Side-chain swaps in a nanobody against a DUF5678 domain-containing protein

The target was a DUF5678 domain-containing protein from Bacteria candidate phyla: MAVEKRFFEDMEWAEQHHDELLRKYGIRWIAIYNKQVVADGPSISKVEEKARAKTGKKHIPVYFLESGSNIYAG

The starting nanobody, numbered sequentially rather than by an antibody scheme, was: QVQLVESGGGLVQAGGSLRLSCAASGITVSDAIMAWYRQDPGKQRALVARITFRGRTNYDDSVKGRFTISRDNAKNTVHLQMNSLKPEDTAVYYCNALSRSTLSAYWGQGTQVTVSS

In silico complex, binder last:
């Protein structure tokens, strides 16, 4: 099943901006489209549903803004 | 040809542990977003745990603190360590890969986990 390159770019963007997004939205799920948050909330399924409705895209990356969820190697 | 093969499922009593493995071929697990989903009876597949390119992990609230996703790049394998299992964890567990290099999604065939009270 094909996955658009935008999906990966948007996920990478969310990872790169994690601290900024956490400060803005708090601890929650966010959905990203074109490097913008298009939906947020406490439930991944509801966030996915809102994102699909807003964008018309079937595959929208969702990302959890968790404090201390980073893994540091070594 | 991309293949994801799950193993390690089975029957276990509540409070017990299982370790699921997902062996990948045709893709590199470090160049993919790897995830475990589960399908409860009568429901759709739901995300359990996910590990990204940079090694960030995400967990469903119902498993946080009990389950740990990890990646073994040398063996091209992803694991789900499941501790303190509960009957509500009973499901078919699926390995999922979103490969950046192939721009494609892949699924394993699933492995049954059954937790008895």
């Amino acid at each position: 099943m094909a996955v658009e390159k935008r999906f990966f770019e948007d996920m990478e963007w969310a990872e790169q901006h994690h601290d900024e997004l956490l400060r803005k939205y708090g601890i929650r799920w966010i959905a990203i489209y074109n490097k913008q948050v298009v939906a947020d909330g406490p439930s991944i399924s509801k966030v996915e549903e809102k994102a699909r409705a807003k964008t018309g895209k079937k595959h929208i990356p969702v990302y959890f803004l968790e404090s201390g969820s980073n893994i540091y190697a070594g | 040809q991309v293949q994801l093969v799950e193993s390690g499922g089975g029957l276990v009593q509540a409070g017990g542990s299982l370790r699921l493995s997902c062996a990948a071929s045709g893709i590199t697990v470090s160049d993919a977003i790897m995830a475990w989903y589960r399908q409860d009876p009568g429901k759709q597949r739901a995300l359990v745990a996910r590990i990204t390119f940079r090694g960030r992990t995400n967990y469903d609230d119902s498993v946080k603190g009990r389950f740990t996703i990890s990646r073994d790049n040398a063996k091209n394998t992803v694991h789900l360590q499941m501790n303190s299992l509960k009957p509500e964890d009973t499901a078919v567990y699926y390995c999922n890969a979103l490969s950046r290099s192939t721009l494609s999604a892949y699924w394993g065939q699933g492995t049954q986990v059954t937790v008895s009270s």

All structures and binding outcomes described here were computed, not measured.

The first step put isoleucine in place of the binder's Leu98 and glutamate in place of Ala105. Predicted binding improved, and this became the current lead. Ile98 kept contact with target Phe7 and Phe8 and added Val3, extending a hydrophobic cluster. Glu105 retained a backbone hydrogen bond to target Met1 while also packing against and hydrogen-bonding to His59. Either swap could have helped.

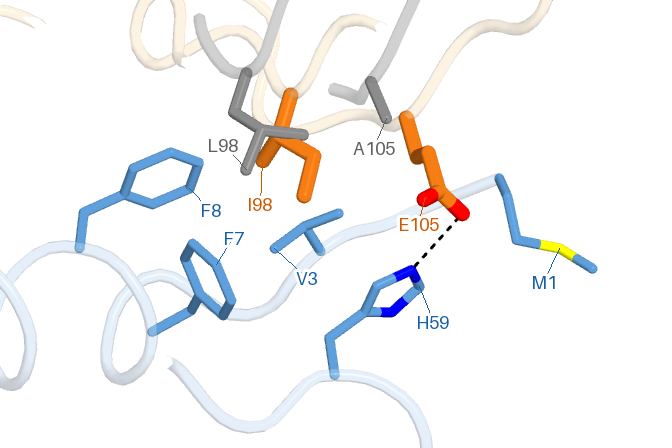
Isoleucine in place of Leu98 and glutamate in place of Ala105 (old gray, new orange), with target Met1, Val3, Phe7, Phe8 and His59 (blue). Dashes in these pictures mark polar contacts in a single prediction; the text goes by what most predictions agree on, which may be fewer bonds.

The second step put aspartate in place of Asn58, tyrosine in place of Arg100, glutamate in place of Ser104 and alanine in place of Glu105. Predicted binding was greatly reduced. The complex could not be modelled reliably, so contacts offered no explanation.

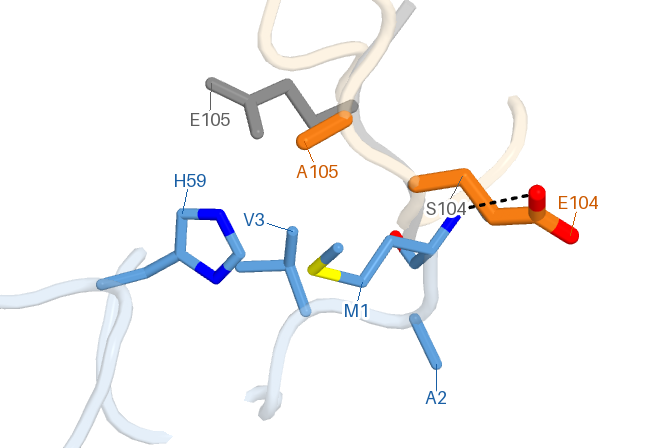
Swaps to Glu104 and Ala105, with target Met1, Ala2, Val3 and His59.

With isoleucine in place of Arg54 and valine in place of Leu103, the nanobody was predicted to bind much more weakly. Uncharged Ile54 touched target Glu15 and Tyr72 but could not reproduce arginine's salt bridges to Glu12 and Glu15. The shorter Val103 kept its backbone bond to target Val3 but lay against Lys5 instead of Phe8.

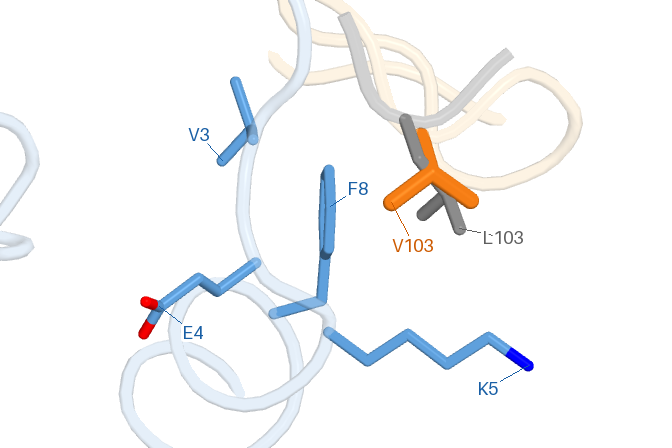
Valine in place of Leu103, with target Val3, Lys5 and Phe8.

Isoleucine in place of Thr57, with alanine in place of Glu105, was expected to reduce affinity. The Ile57 backbone gained a hydrogen bond to target Asn70, but Ala105 could not reach target His59, a loss that may have outweighed the gain.

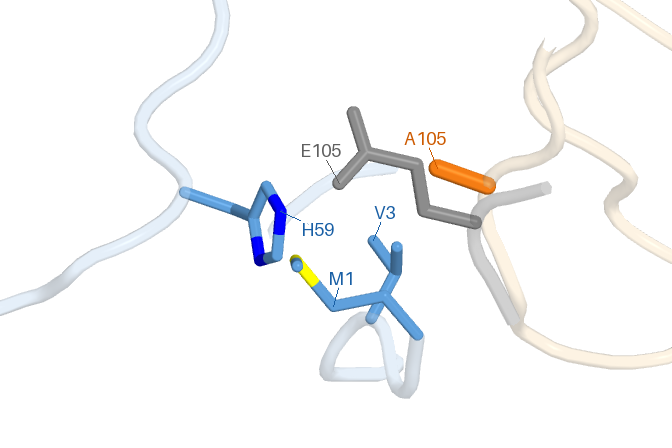
Alanine in place of Glu105, with target Met1, Val3 and His59.

Next came histidine in place of Arg50, glutamine in place of both Asn58 and Ser99, and leucine in place of Arg100. Predicted binding was reduced. His50 lost arginine's hydrogen bond to the target's Val62 backbone. Gln58 exchanged target Trp29 for Tyr63 and Phe64, bonding to the latter's backbone, while contacts at 99 and 100 changed little. Salt bridges to target Glu15 and Glu66 also disappeared, leaving several possible causes.

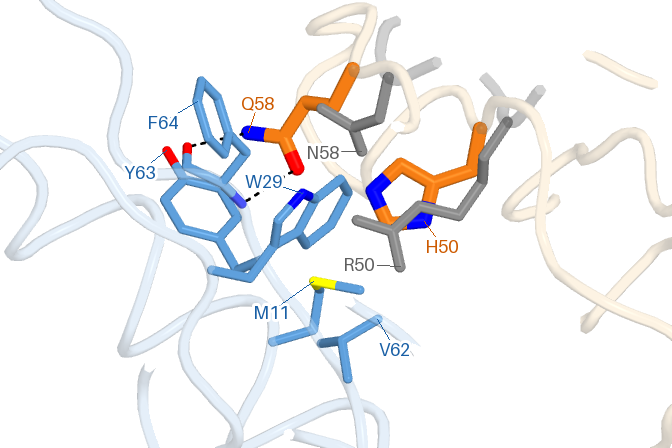
Swaps to His50 and Gln58, with target Trp29, Val62, Tyr63 and Phe64.

Histidine in place of Arg54 and methionine in place of Thr57 left predicted binding essentially unchanged, and neither was kept. His54 lost the salt bridges but still touched target Glu12 and Glu15, hydrogen-bonding to Glu12. Met57 added contacts with target Ile71, Tyr72 and Ala73, perhaps compensating for the lost charge pairing.

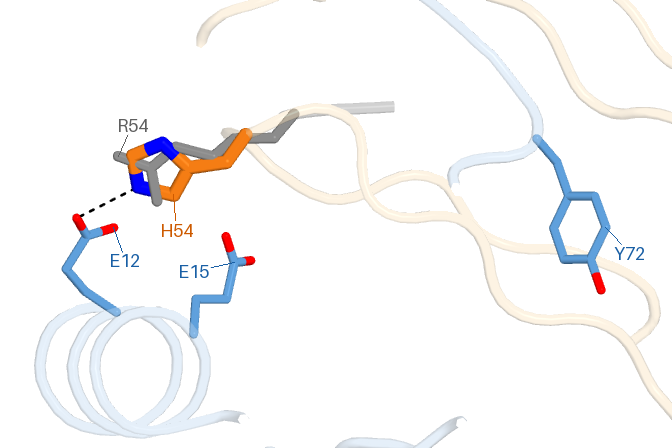
Histidine in place of Arg54, with target Glu12, Glu15 and Tyr72.

A design with methionine in place of Arg56 and alanine in place of Glu105 was predicted to bind more weakly. Met56 still rested against target Tyr63 but lacked the charge to pair with Glu66, and Ala105 again gave up target His59.

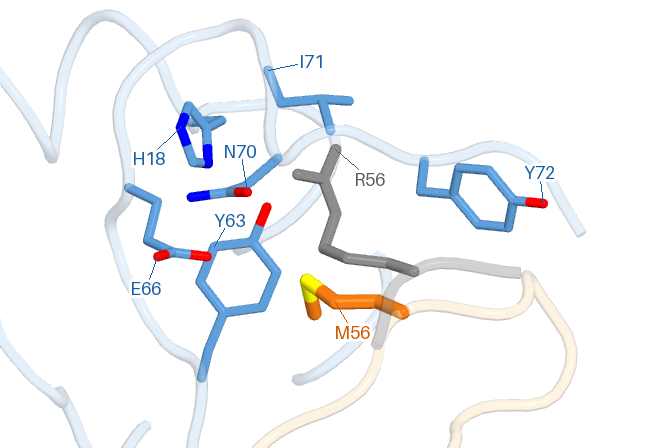
Methionine in place of Arg56, with target His18, Tyr63 and Glu66.

Phenylalanine in place of Ser104, with alanine in place of Glu105, reduced predicted binding. Serine had only grazed the target's N-terminus, whereas the ring lay against Met1 and Ala2. That extra packing apparently did not make up for losing target His59.

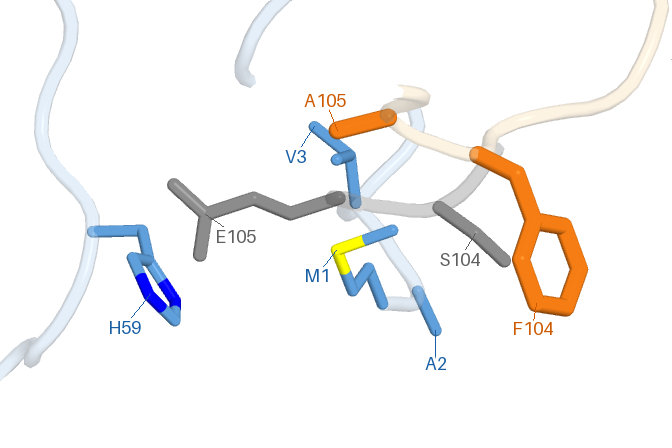
Swaps to Phe104 and Ala105, with target Met1, Ala2 and His59.

The ninth step put serine in place of Ala32, glutamine in place of Asn58, glutamate in place of Ser104 and aspartate in place of Glu105. It was expected to reduce affinity. Ser32 made no lasting contact, Gln58 shifted to target Tyr63 and Phe64, and Glu104 touched target Met1. Asp105 added a bond to the Met1 backbone but lost target His59, suggesting that this contact needed glutamate's length. Salt bridges to target Glu15 and Glu66 were lost too.

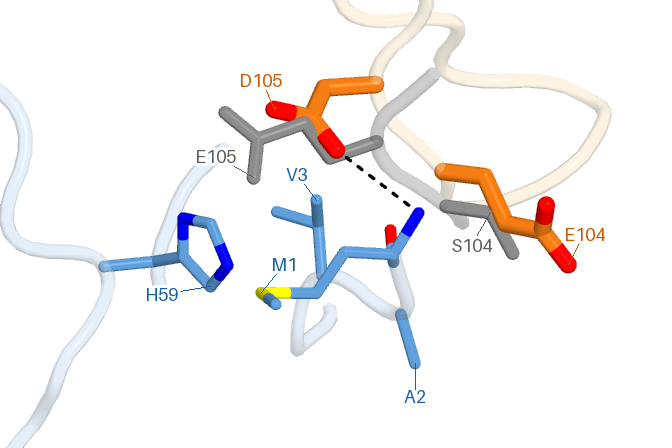
Swaps to Glu104 and Asp105, with target Met1, Ala2 and His59.

With tryptophan in place of Ser104 and alanine in place of Glu105, predicted binding was reduced. The larger ring reached only the same target residues as phenylalanine, Met1 and Ala2, and the His59 contact was again missing.

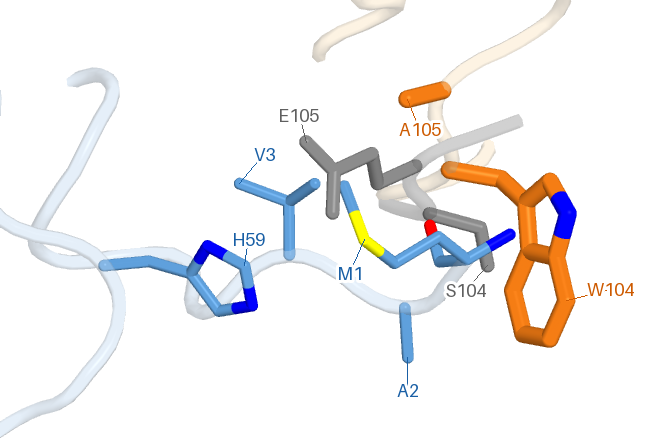
Swaps to Trp104 and Ala105, with target Met1, Ala2 and His59.

Glutamine in place of Asn58 and alanine in place of Glu105 gave a design predicted to bind more weakly. Gln58 again traded target Trp29 for Tyr63 and Phe64. The loss of target His59, and of the salt bridge from binder Arg54 to target Glu15, may have cost more than this trade returned.

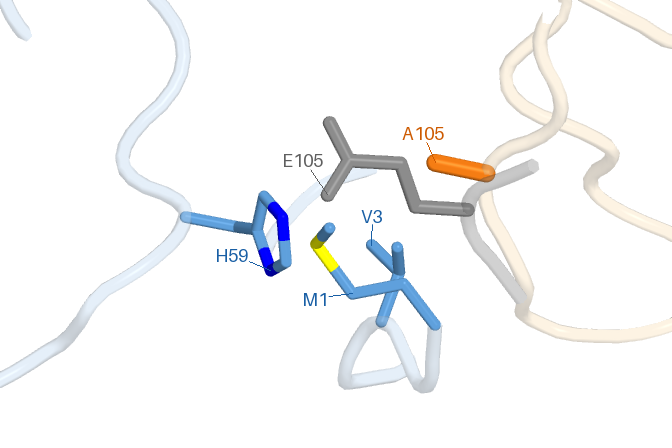
Alanine in place of Glu105, with target Met1, Val3 and His59.

The twelfth step put histidine in place of Ile33, isoleucine in place of Phe53, lysine in place of Arg100 and asparagine in place of Ser104. The design was predicted to bind more tightly and became the current lead. His33 touched target Phe8 as well as Phe7, plausibly because its flat ring suited this aromatic patch. Asn104 gained a hydrogen bond to the target's Ala2 backbone, while Ile53 and Lys100 preserved contact with target Phe8. No single swap could be credited.

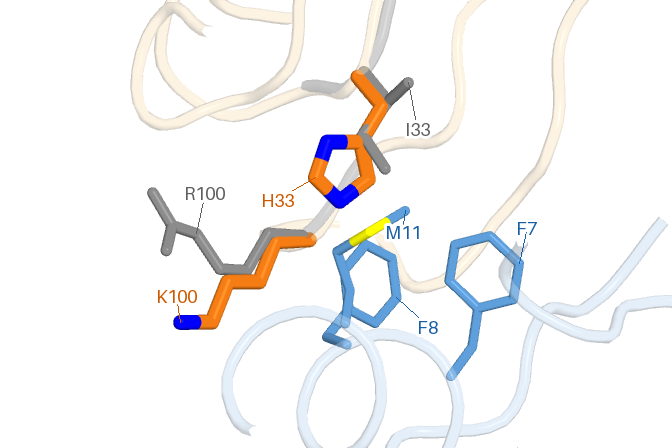
Swaps to His33 and Lys100, with target Phe7, Phe8 and Met11.

Valine in place of His33, glutamine in place of both Asn58 and Asn104, and alanine in place of Glu105 reduced predicted binding. Gln104 bonded to the backbone of target Met1 and Ala2, and Gln58 moved to target Tyr63 and Phe64. However, the smaller Val33 and Ala105 lost target Phe7 and His59 respectively, and the salt bridge to target Glu15 broke.

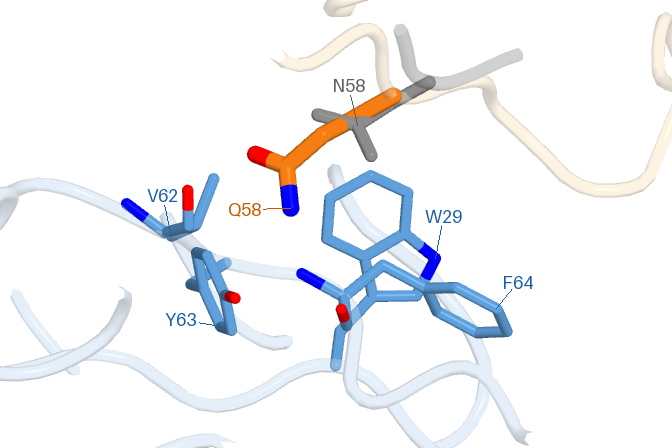
Glutamine in place of Asn58, with target Trp29, Tyr63 and Phe64.

Valine in place of Lys100 and phenylalanine in place of Leu103 were expected to reduce affinity sharply. Both positions kept their target partners, although binder His33 lost target Phe8. The bulkier Phe103 may have crowded that patch, but the contacts did not explain so large a drop.

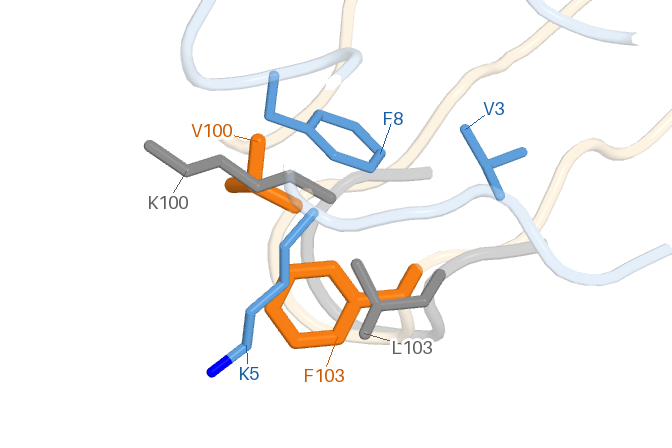
Swaps to Val100 and Phe103, with target Val3, Lys5 and Phe8.

Glutamine in place of Arg56 and leucine in place of Tyr59 were expected to enhance affinity, and both entered the current lead. Gln56 stayed against target Tyr63 but lost the hydrogen bond to it and the salt bridge to Glu66. Leu59 made no lasting contact. Elsewhere, binder Arg54 reached target Tyr72, and binder Lys100 formed a salt bridge with target Glu12, so the benefit may have been indirect.

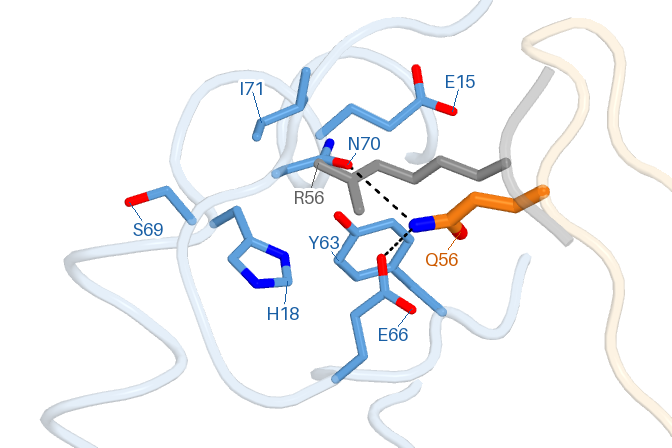
Glutamine in place of Arg56, with target His18, Tyr63 and Glu66.

With histidine in place of Gln56 and phenylalanine in place of Ser99, predicted binding fell steeply. Gln56 had rested on target Tyr63, and Ser99 had just brushed target Phe8. A ring at 99 may not have fitted, but there was no dependable structure in which to check.

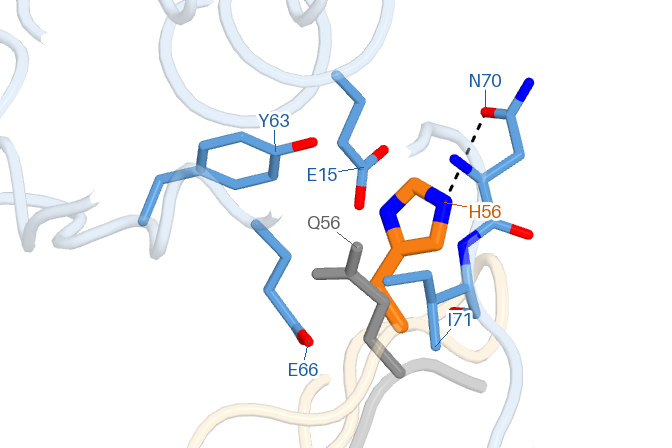
Histidine in place of Gln56, with target Glu15, Tyr63 and Glu66.

The seventeenth step put valine in place of both Ile53 and Leu103, isoleucine in place of Arg54 and lysine in place of Glu105. The design was predicted to bind far more weakly. Its placement on the target was uncertain, but the swaps shortened two side chains that had touched target Phe8, removed the charge facing Glu15 and reversed the one facing His59.

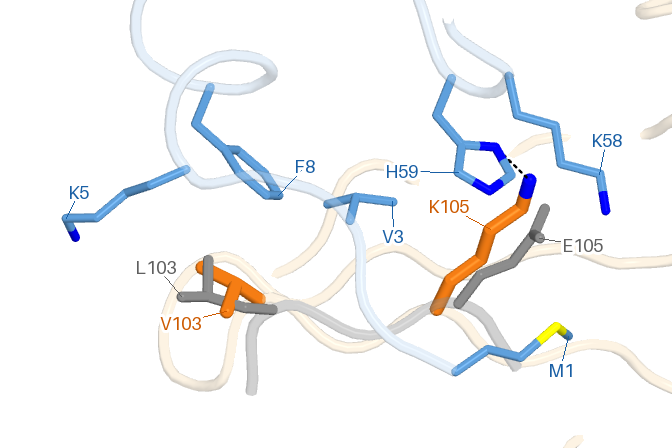
Swaps to Val103 and Lys105, with target Val3, Phe8, Lys58 and His59.

The best design combined the first, twelfth and fifteenth steps and was predicted to bind far more tightly than the start, with moderate confidence in its modelled interface: QVQLVESGGGLVQAGGSLRLSCAASGITVSDAHMAWYRQDPGKQRALVARITIRGQTNLDDSVKGRFTISRDNAKNTVHLQMNSLKPEDTAVYYCNAISKSTLNEYWGQGTQVTVSS

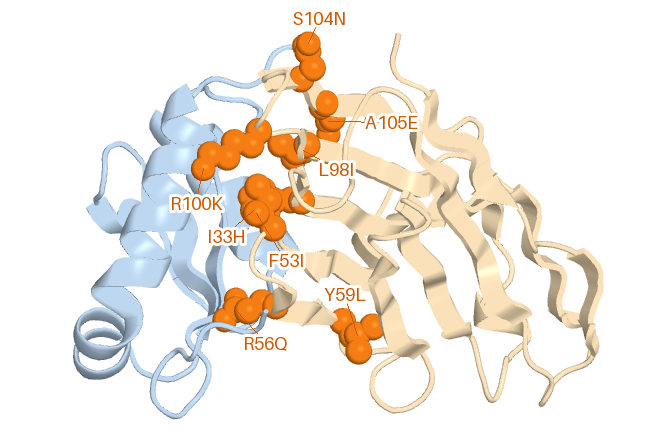
The final complex, with the target pale blue, the binder pale orange and changed side chains as orange spheres.

Overall, the predictions favored surrounding the target's Phe7 and Phe8 with a histidine ring at binder position 33 and aliphatic side chains at 53, 98 and 103. They favored positive charges at 54 and 100, facing target Glu15 and Glu12, although histidine at 54 was tolerated alongside Met57. Binder Leu103, Asn104 and Glu105 hydrogen-bonded to the target's N-terminal backbone, with glutamate long enough to reach His59 as well. Binder Leu47, Arg50, Gln56 and Asn58 completed the interface against target Ile44, Val62, Tyr63 and Trp29 respectively.

The predictions disfavored every design that replaced Glu105 or Asn58, resized Leu103, removed the charge at 100 or put isoleucine at 54. Because swaps always came in groups, these preferences remained inferences about the individual positions.